Shaping an antibody against a KOW domain-containing protein

Our target was a KOW domain-containing protein from Halalkalibacter, possibly just one domain of it: MSDVAEKPEINIQIDDRVEVTKGEYKGEKATVINVYNNTIAVNFDAITQQDGSNLRTVVKHDSYKKITG

The binder was an antibody Fv, with heavy (HC) and light (LC) chains each numbered sequentially. It started as: VH: QVQLQESGPGLVAPSQSLSITCTVSGFSDTSLDDNWVRQPPGKGLEWLGMIFQSSSTNYNSALKSRLSISKDNSKSQVFLKMNSLHTDDTARYYCARGDFLGLAYWGQGTTLTVSS VL: DIVLTQSPASLSASVGETVTITCRASGNIGDYLAWYQQKQGKSPQLLVYYADNLADGVPSRFSGSGSGTQYSLKINSLQPEDFGSYYCQHLFNFLGTFGGGTKLEIK

The site lay on the target strands bearing I33, N34, A41 and R56 to V58, with nearby loop residues such as I14 and Y36. Binder residues carry HC or LC here, and all others belong to the target. Every structure was computed, and every change in binding reflects a model's judgement of the interface rather than a measurement.

We begin with HC N58Y and LC L95R, which made a much poorer predicted binder than the start. HC N58 had hydrogen-bonded to R56, and LC L95 had rested against Q49. The model could not place this candidate reliably, so whether the added bulk or the added charge mattered is unknown.

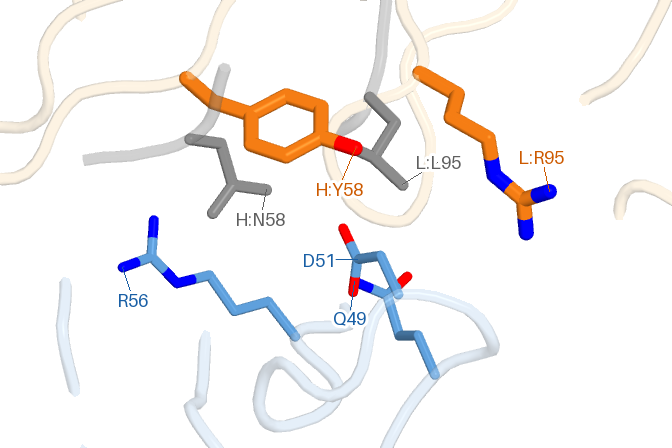
HC N58Y and LC L95R near Q49, D51 and R56, with old side chains gray, new ones orange and target residues blue. Each close-up shows one of several predicted models, with close polar atoms joined by dashes; the text follows the consensus of the predictions, so the two can differ.

HC Y105D with LC F94E was also a far poorer predicted binder. HC Y105 had no steady contact, but LC F94, in the third light-chain loop, lay against Y36, A41, R56, T57 and V58. No dependable pose emerged. A carboxylate plausibly suits that largely nonpolar patch badly.

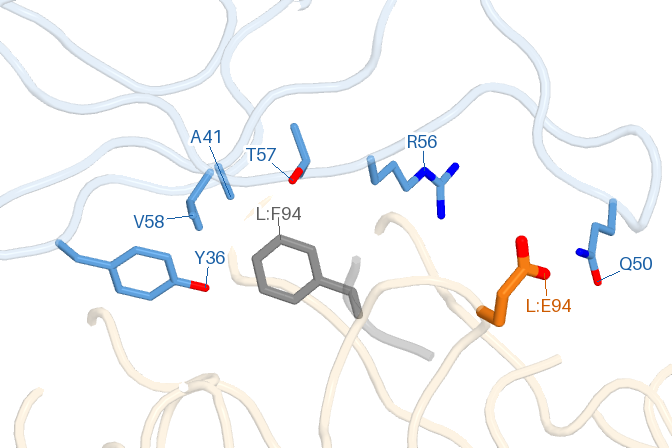
LC F94E overlaid on the earlier pose, among Y36, A41, R56, T57 and V58.

Combining HC Q53L and HC F100L gave a much poorer predicted binder. HC L53 kept the glutamine's contact with I14 but lost N34. In the third heavy-chain loop, HC L100 kept V58 but lost Y36. Leucine offers neither a polar tip nor a flat ring, and either absence could have mattered.

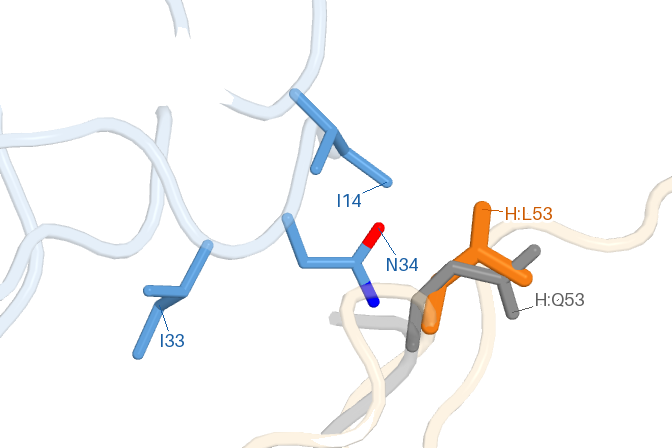
HC Q53L beside I14, I33 and N34.

The candidate with HC F100I and HC Y105S was a poorer predicted binder. Like leucine, HC I100 touched V58 but not Y36, while HC 105 still made no steady contact. This suggested that reaching Y36 takes a ring.

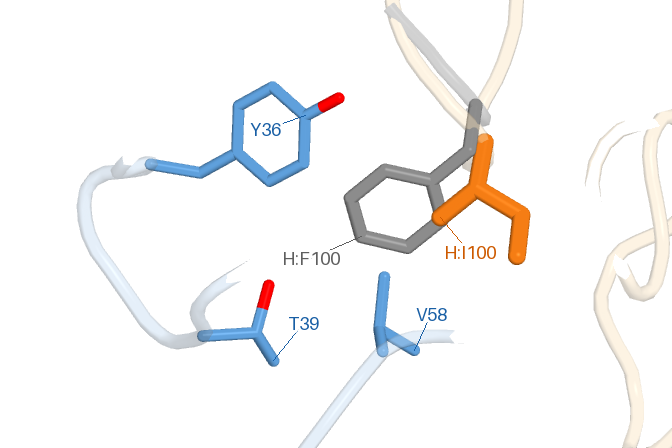
HC F100I near Y36, T39 and V58.

HC S31T and LC Y32F together produced a far poorer predicted binder. HC S31 had hydrogen-bonded to N34 through its backbone, and LC Y32 had leaned on V58. The candidate had no trustworthy pose, and the old contacts do not explain why such mild replacements cost so much.

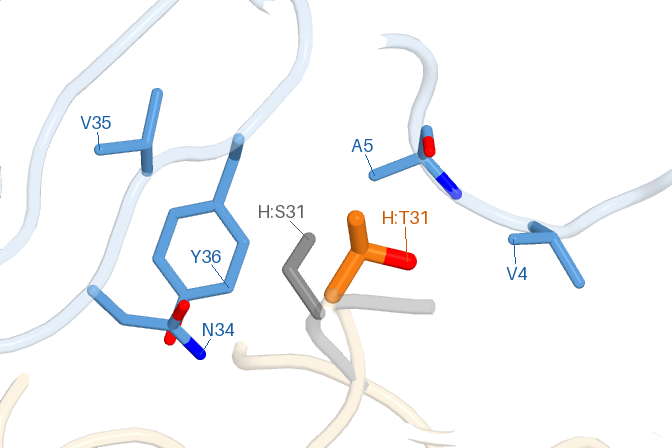
HC S31T overlaid on the earlier pose, near N34, V35 and Y36.

Next came HC F100H with LC N93Q, a better predicted binder. Histidine kept both Y36 and V58, consistent with the value of a ring there. The longer LC Q93 stayed against L55 and traded a hydrogen bond to T57 for one to Y25. Either replacement might have supplied the gain, and both were carried forward in the best design so far.

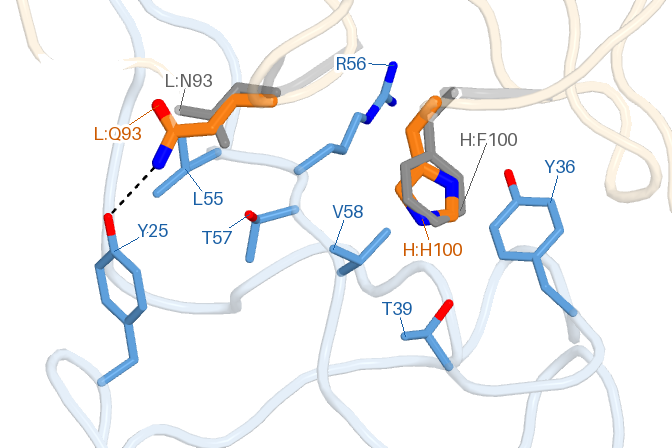
LC N93Q and HC F100H with Y25, Y36, L55, T57 and V58.

Against that design, HC F52S with LC Y32L was a much poorer predicted binder. HC F52 had covered I33, A41 and R56, and LC Y32 had met V58. With both rings gone, the model found no convincing pose, perhaps because too little packing surface remained.

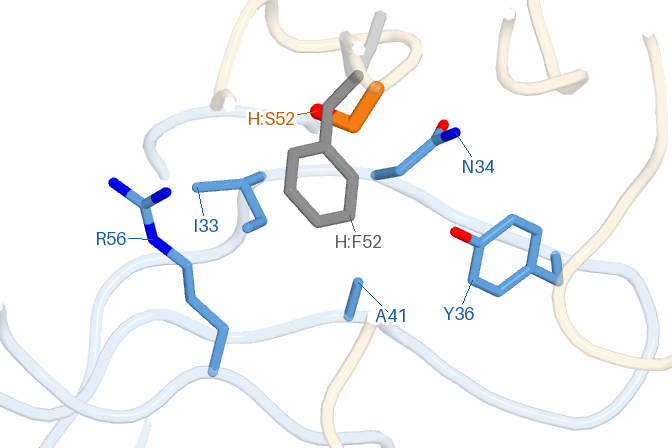
HC F52S overlaid on the earlier pose, near I33, A41 and R56.

LC Q93G and LC F94W made a far poorer predicted binder, again without a reliable pose. Glycine removed the side chain that reached Y25 and L55. Tryptophan kept an aromatic ring at LC 94, but may have been too large for the patch between Y36 and V58.

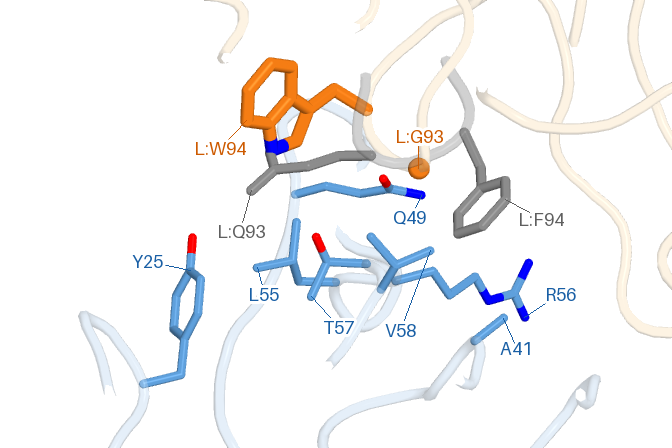
LC F94W and LC Q93G overlaid on the earlier pose, near Y25, A41, L55 and V58.

HC S54T, on its own, yielded a better predicted binder. In the second heavy-chain loop, serine had packed against I33 and hydrogen-bonded to its backbone. Threonine gave that up and settled against I14, a natural partner for its extra methyl group. Elsewhere, HC H100 gained a hydrogen bond to T39 and LC Q93 came against T57, so a small shift in seating may have contributed. This became the best design so far.

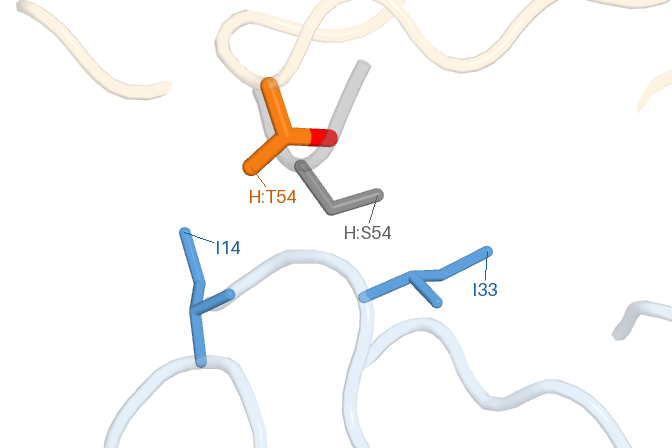
HC S54T beside I14 and I33.

With HC N58D and LC F94H, the candidate was a much poorer predicted binder. HC D58 turned the hydrogen bond to R56 into a salt bridge, and HC H100 added packing on T39. But LC H94 left the phenylalanine's whole patch and hydrogen-bonded to Q49. That loss probably outweighed anything the charge pair offered.

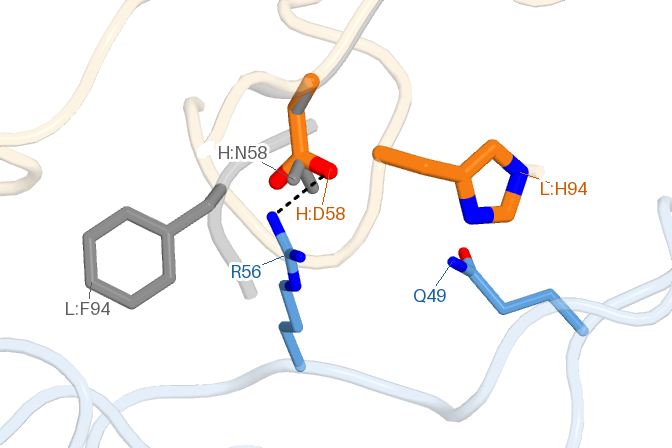
LC F94H and HC N58D near Q49 and R56, with the old binder overlaid on the new pose.

HC S56K plus HC N58S gave a better predicted binder. Both old side chains had hydrogen-bonded to R56. Now HC K56 lay against I33, presumably using its long hydrocarbon stem, and HC S58 only grazed R56. Those hydrogen bonds appeared dispensable, although we cannot split the credit between the replacements. Both joined the best design so far.

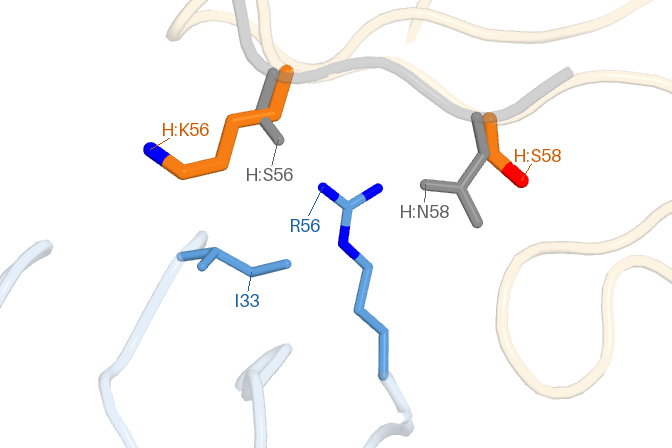
HC S56K and HC N58S with I33 and R56.

From there, LC Y32L and LC Q93M led to a far poorer predicted binder. LC L32 no longer held V58. LC M93 kept L55 but lost T57 and, lacking an amide, the hydrogen bond to Y25. A hydrogen bond from LC Y50 to K60 also vanished, suggesting a wider loosening of the light chain's grip.

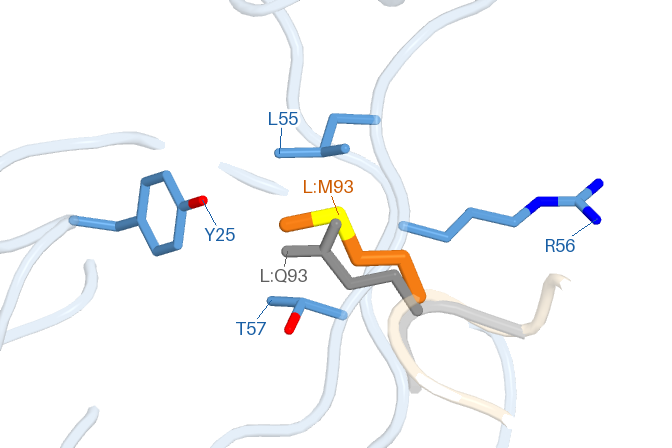
LC Q93M near Y25, L55 and T57.

Pairing HC S31I with LC F94M made a much poorer predicted binder. The model could not settle on a pose. A branched side chain may have disturbed the HC 31 backbone bond to N34, or flexible methionine may have been a poor substitute for the flat ring between Y36 and V58.

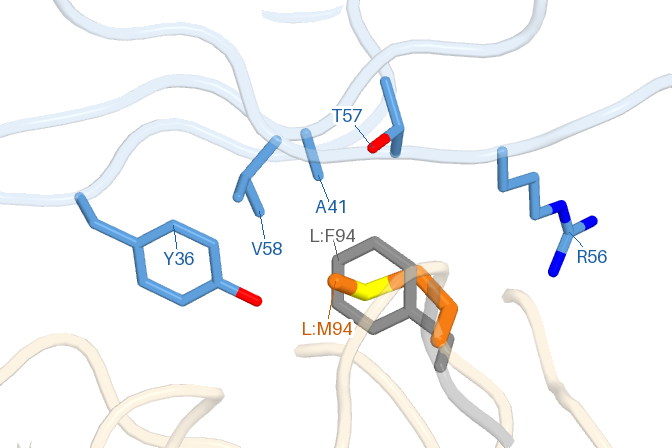
LC F94M among Y36, A41, R56, T57 and V58.

HC D33R with LC F94L was a far poorer predicted binder too, and its placement was uncertain. HC D33 had hydrogen-bonded to N34 and Y36 and packed against the latter. Arginine reversed the charge and added length, while leucine removed the LC 94 ring, so both plausibly disrupted the fit around Y36.

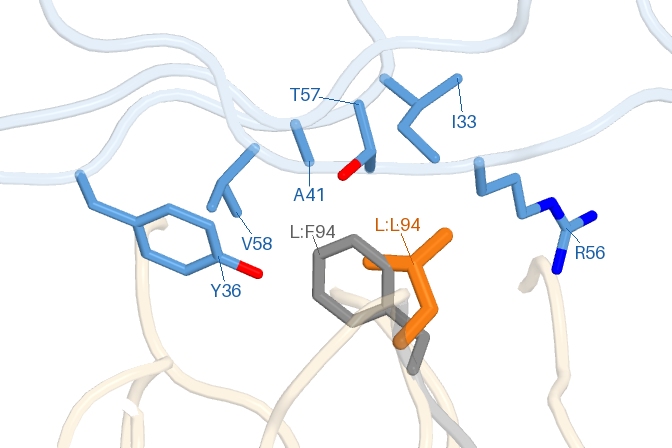
LC F94L overlaid on the earlier pose, among Y36, A41, R56 and V58.

A poorer predicted binder came from HC D99N and LC Q93G. HC N99 still lay against Y36, as the aspartate had. LC G93 lost Y25, L55 and T57 and merely brushed R56. The contacts point toward the glycine, though the lost charge might also have counted.

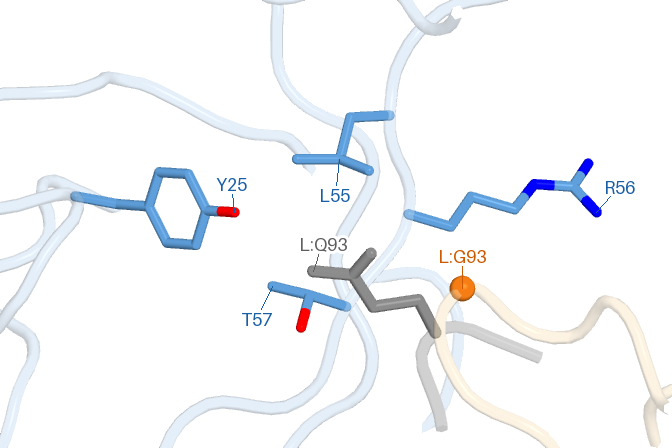
LC Q93G near Y25, L55, R56 and T57.

HC Q53H and LC F94S resulted in a much poorer predicted binder, which sat in a different pose. HC H53 lost I14 and the hydrogen bond to N34, and hardly reached R56. LC S94 left the phenylalanine's patch and hydrogen-bonded to D51 and S53. These new polar contacts seemingly could not make up for the old packing.

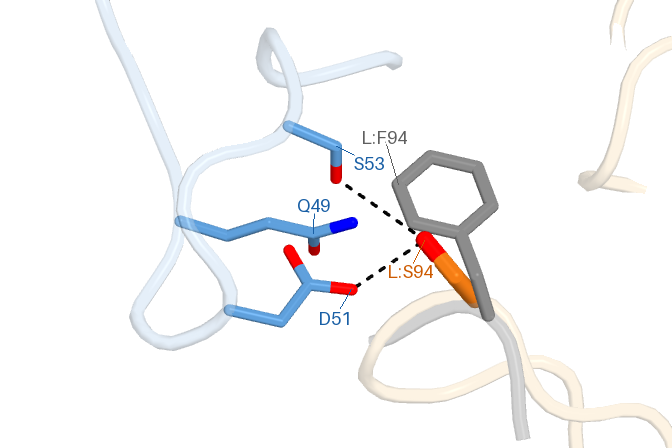
LC F94S near Q49, D51 and S53, with the old binder overlaid on the new pose.

The best design overall carried HC S54T, HC S56K, HC N58S, HC F100H and LC N93Q. It was a far better predicted binder than the start, with a confidently modelled interface: VH: QVQLQESGPGLVAPSQSLSITCTVSGFSDTSLDDNWVRQPPGKGLEWLGMIFQTSKTSYNSALKSRLSISKDNSKSQVFLKMNSLHTDDTARYYCARGDHLGLAYWGQGTTLTVSS VL: DIVLTQSPASLSASVGETVTITCRASGNIGDYLAWYQQKQGKSPQLLVYYADNLADGVPSRFSGSGSGTQYSLKINSLQPEDFGSYYCQHLFQFLGTFGGGTKLEIK

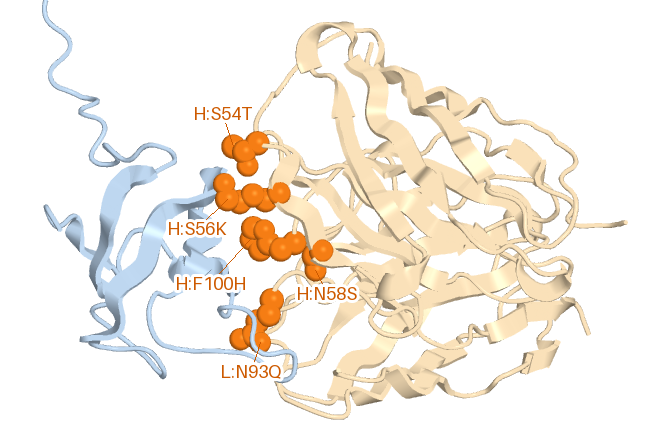
The final complex, target pale blue and binder pale orange, with side chains that differ from the start as orange spheres.

So what did this target want? The predictions favored phenylalanine at LC 94, spread across Y36, A41 and R56 to V58. Every candidate replacing it fared far worse, though each carried a second replacement. They also favored a ring at HC 100 against Y36 and V58, where histidine could additionally hydrogen-bond to T39, and glutamine at LC 93 to reach Y25 while lying on L55 and T57.

Around I14 and I33, the predictions favored modest nonpolar contact from HC T54, the only replacement tested alone, and HC K56, accompanied by a small serine at HC 58. They supported keeping the rings of HC F52 and LC Y32, and the polar contacts that HC S31, HC D33 and HC Q53 made with N34. The things to avoid, as far as paired replacements can tell us, were aliphatic side chains in place of the contacting rings, glycine at LC 93, and giving up broad packing for a new hydrogen bond or salt bridge.